Design review of a minibinder against a HIRAN domain-containing protein

The target was a HIRAN domain-containing protein from Gemmatimonadota, possibly a single domain of it: MSSILPDTPAFETPVYGTVFAQRAAVVRRLKEGDQLILVPDPPGVDEPSVWVHAPGGDVVGHLSPDVNRWMAPRMLGGARYGASVRSVGEPDTASWKRLVITVRKVNREP

The starting design was an 81-residue minibinder: PSEGELREVEREIRRFQREGAREIRRYLRRKGGSSRARRVARFLLRHLAEAAASARQLARRSVEAARAVMADFFGFLSEMI

A model of the two together, with the target as the first chain:
Amino acid sequence: MSSILPDTPAFETPVYGTVFAQRAAVVRRLKEGDQLILVPDPPGVDEPSVWVHAPGGDVVGHLSPDVNRWMAPRMLGGARYGASVRSVGEPDTASWKRLVITVRKVNREP
Amino acid sequence: PSEGELREVEREIRRFQREGAREIRRYLRRKGGSSRARRVARFLLRHLAEAAASARQLARRSVEAARAVMADFFGFLSEMI
Repeated sequence: MSSILPDTPAFETPVYGTVFAQRAAVVRRLKEGDQLILVPDPPGVDEPSVWVHAPGGDVVGHLSPDVNRWMAPRMLGGARYGASVRSVGEPDTASWKRLVITVRKVNREP
Repeated sequence: PSEGELREVEREIRRFQREGAREIRRYLRRKGGSSRARRVARFLLRHLAEAAASARQLARRSVEAARAVMADFFGFLSEMI
């Protein structure tokens, strides 16, 4: 069995749940390169997610179950991850493909 | 939207929740209840609940928008399973 190691320095992933409530409007305002904030569910939450926030604090979605599984606990333990917008699809793009981000571990200087 | 349209959409949302849950359970059974399949199913059930809540919220402003959220979920479900 081979898997992507959690210490991979950077990867691209779509953001899920972008269609709910007011999130779609926030996503439409995002541009490639915009910095986003990753926030894990608090300790004790079963099956914790990593939430994606726009710069103004609004939630725009969350990560996949496969990523949440390892990243949320690591962040609760002190690991730091940054995210930036890789691409924003047209409003008629399927919601699970519309917002793609680059996630990177924050532990090294340029 | 009219009161009649809102009642119709609420029936659609309830049907949507039942059908979505049924499809997620079928997926879980097809995968033999594996650990990953259980994790994905729980993720999808939460997503289904959020989609239903969002559809109810949106229906007050636009029945078309509520229906679009439900259709989007089935596309997403198809992709994940």

The site combined exposed nonpolar surface, at target Y16, F20, P65 and W96, with charged residues such as R23, E47, D66 and R69. Binder helix 2 ran from target D66 past H62 to F20, while helix 3 lay against target S95 and W96. All structures and binding effects described here were computed, and none was measured. Each variant was made from the best design so far, called the current lead, and compared with it. Substitutions were carried forward only when a variant took the lead.

1. R39W/F43W changed two residues on helix 2. Binder R39 had formed a salt bridge with target D66 while lying against the like-charged R69, and binder F43 had touched target Y16, H62 and P65. Predicted binding was improved, and the variant became the current lead. W39 lay against target E47, P48, N68 and R69. W43 kept the phenylalanine's contacts, added target S64, and hydrogen-bonded to H62 and the L63 backbone. Target P65 gained binder V40 as a partner and lost M80. Relief of charge repulsion and the new hydrogen bonds may both have helped, but their effects were not separated.

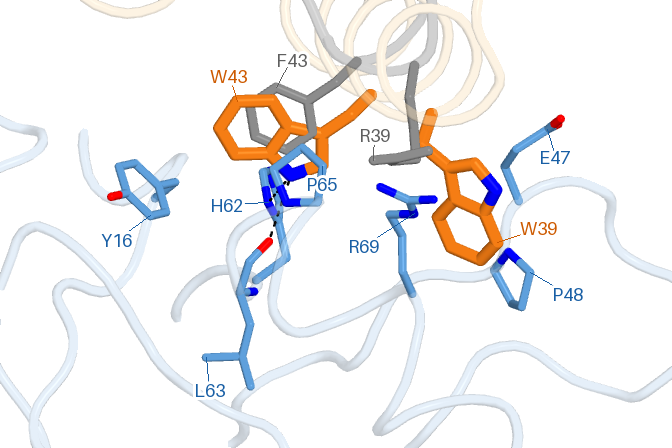
R39W/F43W, with old side chains in gray, new ones in orange, and target Y16, E47, P48, H62, L63, P65 and R69 in blue. Throughout, dashed lines are the polar contacts of just the one model drawn; a bond that most other predictions lack is treated as absent in the text.

2. W43Y/R46Y replaced the tryptophan bonded to target H62 and L63, along with an arginine that formed a salt bridge with target D41, hydrogen-bonded to S49 and touched W51. The pair was predicted to be severely damaging. The binder could not be placed reliably on the target, so no new contacts could be read. Lost polar interactions at either position may have been responsible.

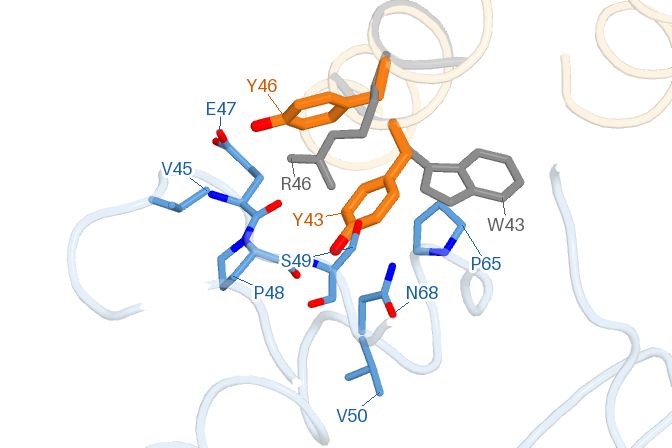
W43Y/R46Y laid onto the earlier design's pose, near target V45, E47, P48, S49, V50, P65 and N68.

3. R36N shortened a helix 2 arginine that paired with target D66 and rested against the positively charged R69. The substitution was computed to be unfavorable. N36 hydrogen-bonded to target R69 but no longer engaged D66, suggesting that the salt bridge was worth more than the nearby repulsion cost.

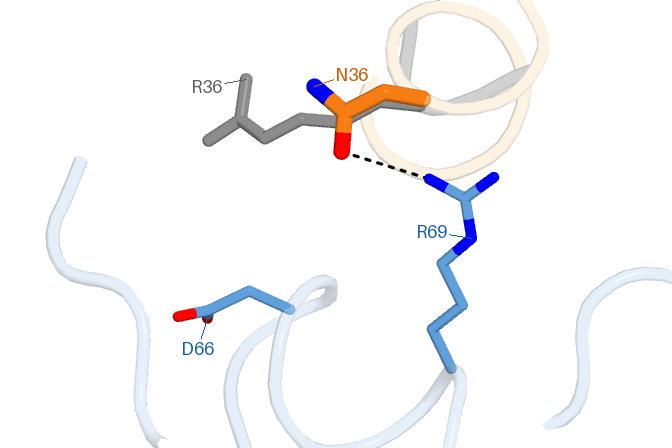
R36N beside target D66 and R69.

4. V40L enlarged a helix 2 valine that sat against target P65. This was predicted to weaken binding. L40 only grazed target M1 and P65, while binder R36 lost its packing against target R69, and binder V69 against target F20. The compact valine probably fitted this space better, with leucine shifting how the binder sat.

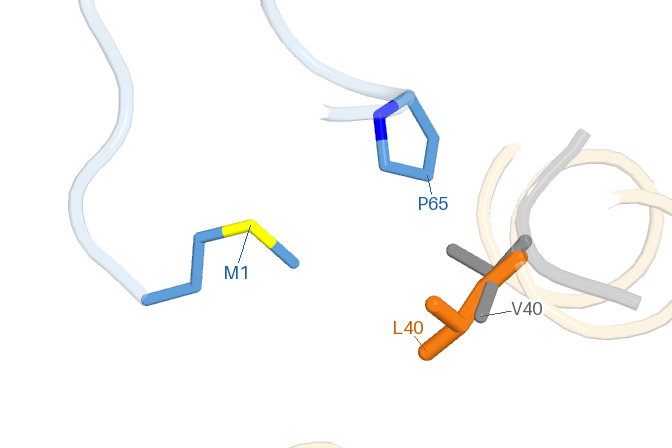
V40L with target M1 and P65.

5. G75A added a methyl group on helix 3, where glycine had made only glancing contact with target W96. Predicted binding was essentially unchanged, and the lead kept its glycine. A75 did rest against W96, and alanine generally suits helices better, but neither feature yielded a clear gain.

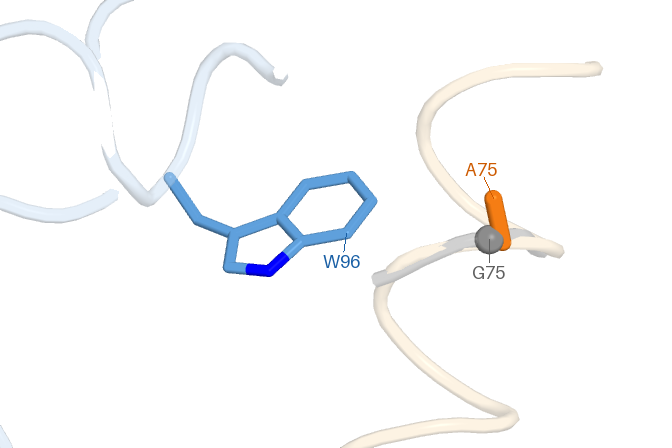
G75A next to target W96.

6. S35P/R60Q altered two helix 2 residues: S35 had brushed target R69, and R60 had no persistent partner on the target. The pair was predicted to be tolerated, without benefit, and was not kept. Neither new residue held a target contact, although binder W43 gained packing against target L63. Both positions appeared peripheral to the interface.

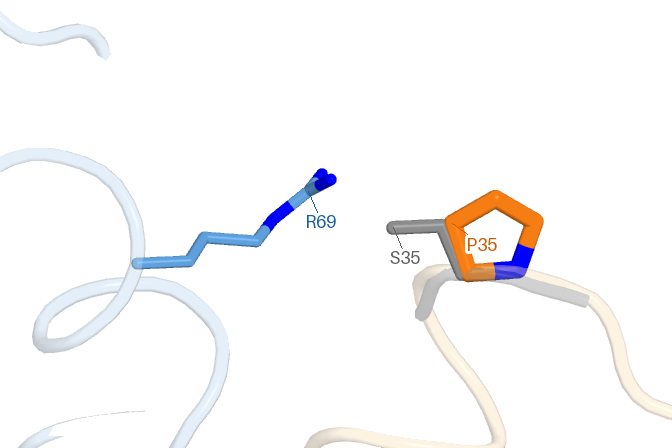
S35P near target R69.

7. R42N removed a helix 2 charge that formed salt bridges with target D46 and E47. Computed binding stayed about the same, so R42 remained. N42 preserved the arginine's packing against target E47 and hydrogen-bonded to it. The salt bridges may have been worth little because water competed for them, or the new hydrogen bond may have compensated.

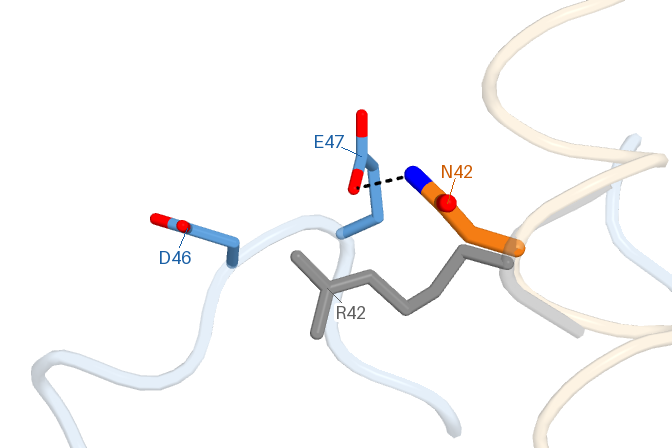
R42N with target D46 and E47.

8. R46Y, this time alone, replaced the arginine that engaged target D41, S49 and W51. Predicted binding was greatly reduced. Y46 retained only the W51 contact, and binder H47, A51 and V69 all lost their packing against target F20. A rigid, neutral ring apparently could not replace arginine beside this acidic stretch, and the disruption seemed to spread. This substitution could have accounted for variant 2, leaving the effect of W43Y unknown.

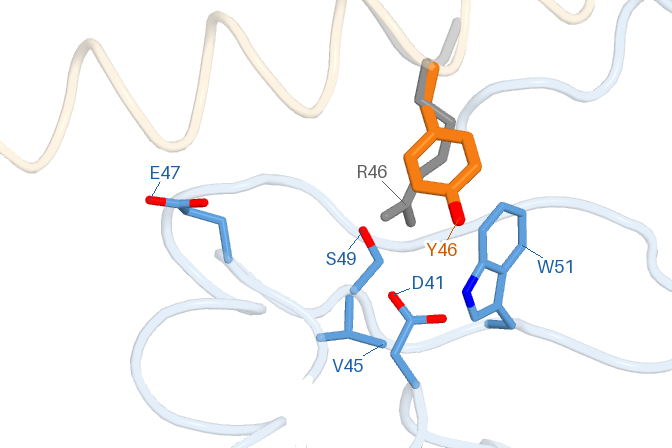
R46Y among target D41, V45, E47, S49 and W51.

9. S54V exchanged a helix 2 serine that touched target F20 and hydrogen-bonded to the A21 backbone. The variant was computed to be unfavorable. V54 still touched F20 but had no hydroxyl for the hydrogen bond. That loss, or the branched side chain's bulk, probably outweighed a new contact between binder H47 and target Y16.

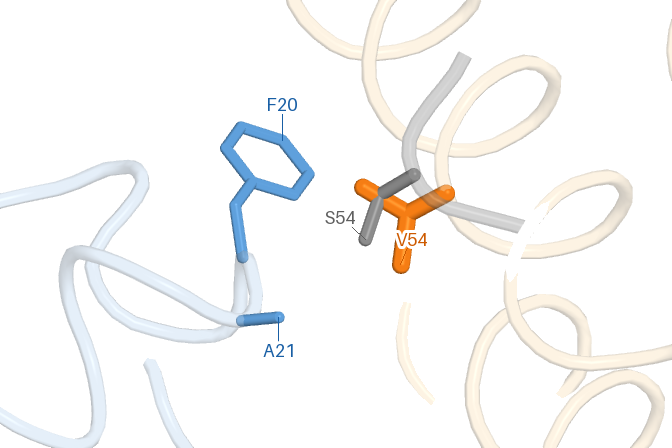
S54V beside target F20 and A21.

10. D72I put a hydrophobic residue on helix 3, where aspartate had hydrogen-bonded to target S95 and lain against V19 and W96. It was predicted to weaken binding sharply, and no dependable model of the complex emerged. Despite its nonpolar neighbors, the position seemed to need a polar group, perhaps to locate the helix against S95.

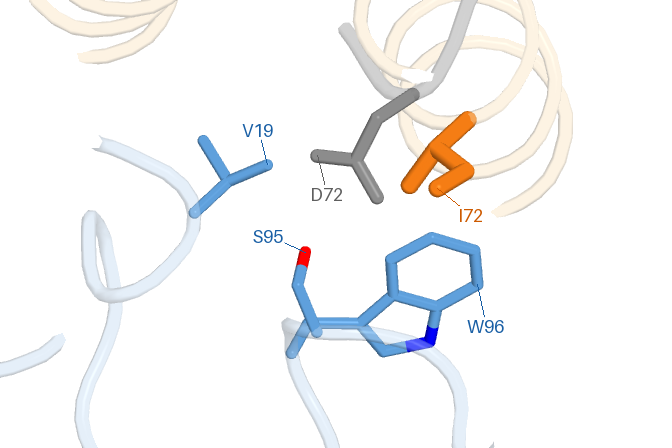
D72I with target V19, S95 and W96.

11. F76W enlarged the helix 3 ring that contacted target Y16 and W96. The substitution was computed to be strongly unfavorable. The binder's placement became uncertain, so contacts offered no explanation, though the indole may have been too large for the space beside those aromatic residues.

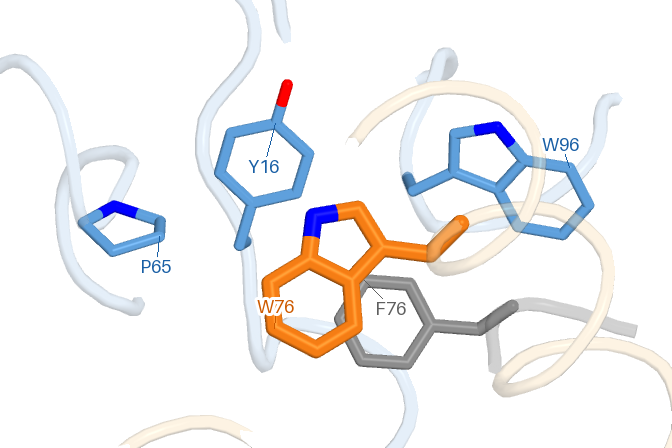
F76W near target Y16, P65 and W96.

12. W39Y put a smaller aromatic where tryptophan had covered target E47, P48, N68 and R69. Predicted binding was reduced. Y39 reached the same residues, but binder H47 and V69 lost contact with target F20. The broader indole probably covered its patch more fully and helped seat the rest of the binder.

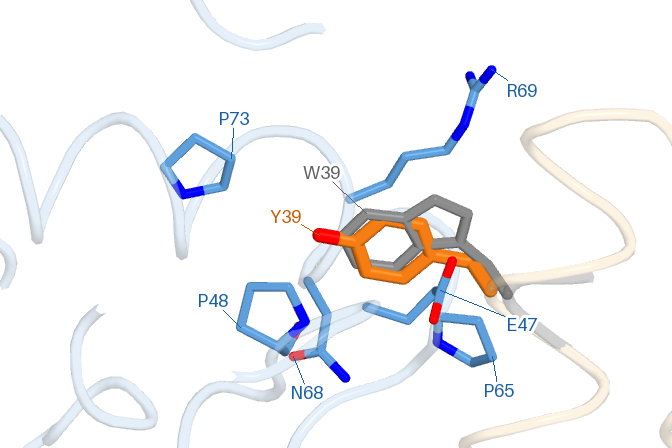
W39Y among target E47, P48, P65, N68, R69 and P73.

13. D72L/E79A removed two acidic groups from helix 3. D72 had contacted target V19, S95 and W96, while E79 had touched and hydrogen-bonded to target W96 and formed a salt bridge with K97. The combination was predicted to be highly damaging and gave no trustworthy binding arrangement. Loss of the S95 hydrogen bond would fit both this result and D72I, although E79A may have contributed.

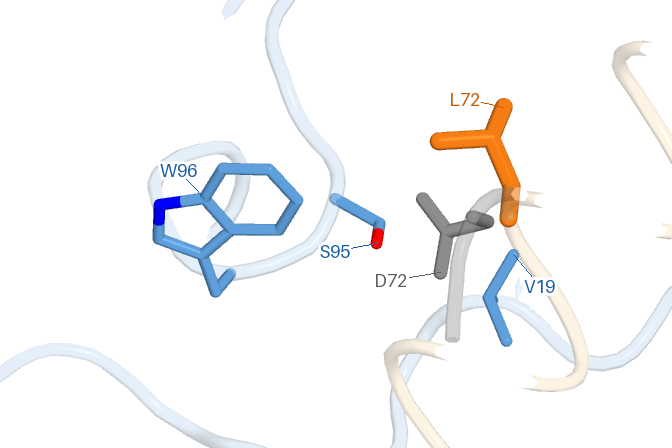
D72L beside target V19, S95 and W96.

14. F76L swapped the phenylalanine against target Y16 and W96 for a smaller aliphatic residue. This was predicted to strengthen binding, and the variant became the current lead. L76 kept both partners, and binder M80 regained target P65. Meanwhile, binder R46 lost its bonds to target D41 and S49, and binder E79 its hydrogen bond to target W96. Read alongside F76W, the result suggested that less bulk let helix 3 settle more comfortably.

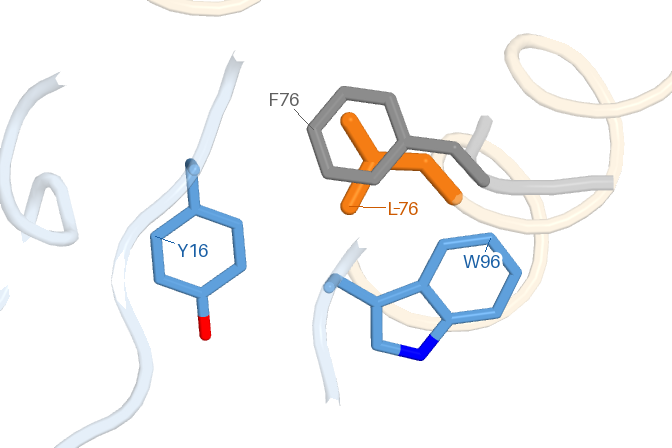
F76L with target Y16 and W96.

15. M80L replaced the methionine near the end of helix 3 that reached target P65. Predicted binding was reduced. L80 had no lasting contact with the target, although binder R46 recovered its salt bridge with target D41. Methionine's longer, more flexible chain was probably needed to span the distance to the proline.

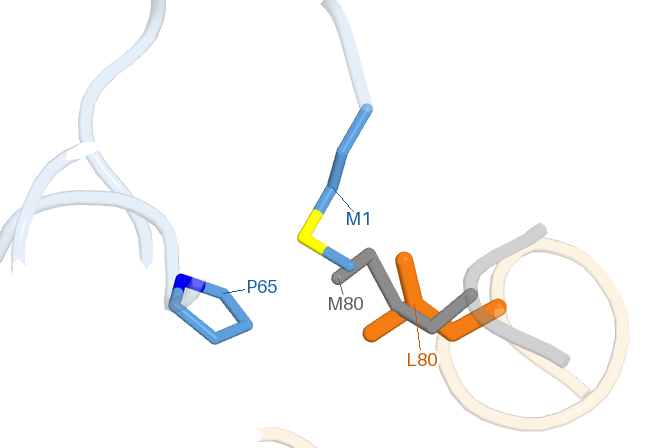
M80L near target M1 and P65.

16. L76Q introduced an amide where leucine had rested against target Y16 and W96. The substitution was predicted to be damaging. Q76 touched the same residues, and binder E79 gained a hydrogen bond to target W96 and a salt bridge with K97. These gains apparently did not repay the cost of shielding a polar group from water between aromatic rings.

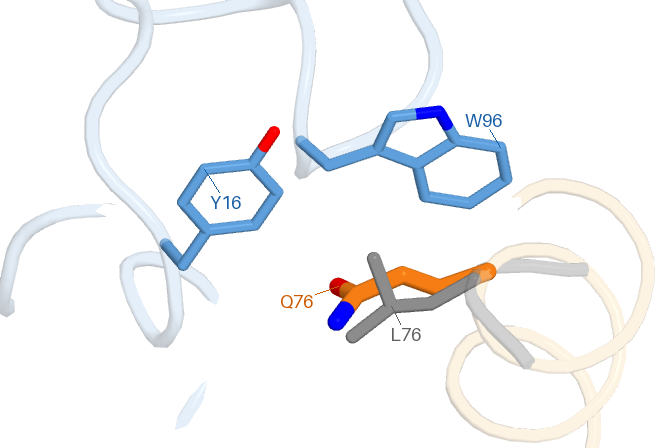
L76Q beside target Y16 and W96.

17. H47F replaced a helix 2 histidine whose only partner had been target F20. The change was computed to be favorable, making this variant the current lead. F47 kept F20 and also reached target Y16, G17 and H62. The larger, less polar ring likely filled an aromatic hollow that histidine had only partly occupied.

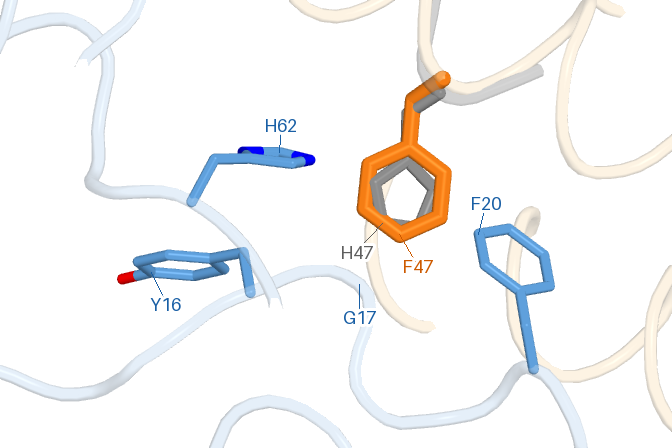
H47F among target Y16, G17, F20 and H62.

18. L76F restored the starting residue in place of the leucine against target Y16 and W96, now with binder F47 present. It was predicted to weaken binding greatly. F76 kept both partners, but binder D72 lost its packing against target W96. Binder R46 moved from the backbone of target D46 and E47 to D41 and S49, and binder E50 gained target W51. Since F47 and F76 both bordered target Y16, crowding might explain why the penalty exceeded the earlier gain from F76L.

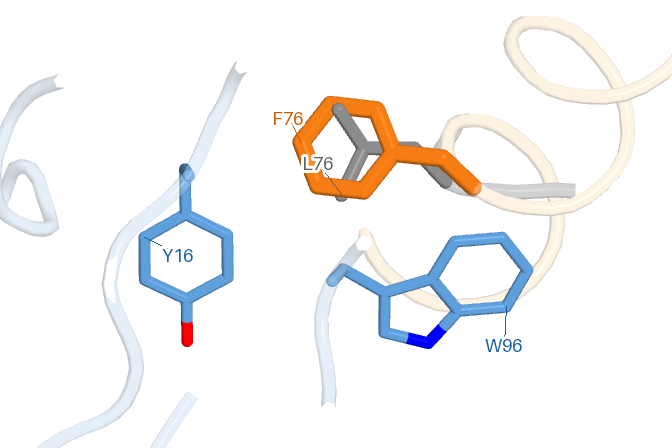
L76F with target Y16 and W96.

The best design overall was variant 17, which carried R39W/F43W/H47F/F76L. Its predicted binding was much improved over the start, and its interface was modelled with confidence.

Its sequence was: PSEGELREVEREIRRFQREGAREIRRYLRRKGGSSRARWVARWLLRFLAEAAASARQLARRSVEAARAVMADFFGLLSEMI

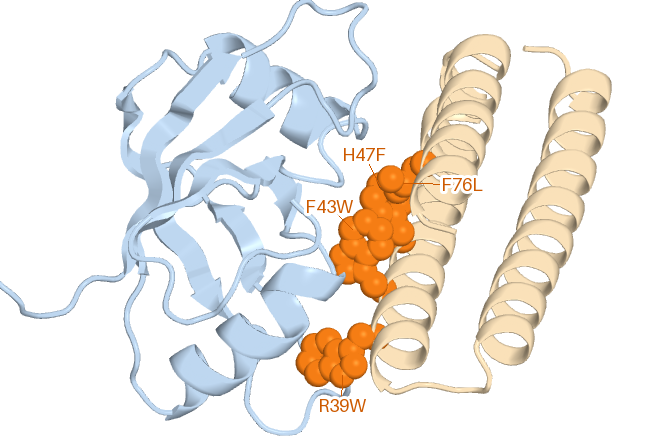
The whole final complex, with the target in pale blue, the binder in pale orange and the side chains of R39W/F43W/H47F/F76L as orange spheres.

Overall, the predictions favored a row of aromatic residues on binder helix 2. W39 covered the patch around target P48 and R69, where it outperformed tyrosine, and F47 spanned target Y16, F20 and H62. Between them, W43 combined packing with hydrogen bonds to target H62 and L63, though its contribution was never isolated. Elsewhere, fit mattered more than size. Binder position 76 favored a medium-sized hydrophobic residue against target Y16 and W96, while target P65 was best served by a compact valine at binder position 40 and a flexible methionine at 80.

Around this core, the predictions favored keeping the binder's polar anchors: R36 for target D66, R46 for the acidic loop, S54 beside target F20 and A21, and D72 for target S95. The R46 partners varied between models, and the S54 hydrogen bond was absent from the final one, so those exact bonds were less certain than the residue preferences. Binder positions 35, 42, 60 and 75 tolerated the substitutions tried. The changes to avoid, on these predictions, were above all tyrosine at 46, a hydrophobic residue at 72 and an aromatic ring at 76, with a smaller penalty for glutamine at 76.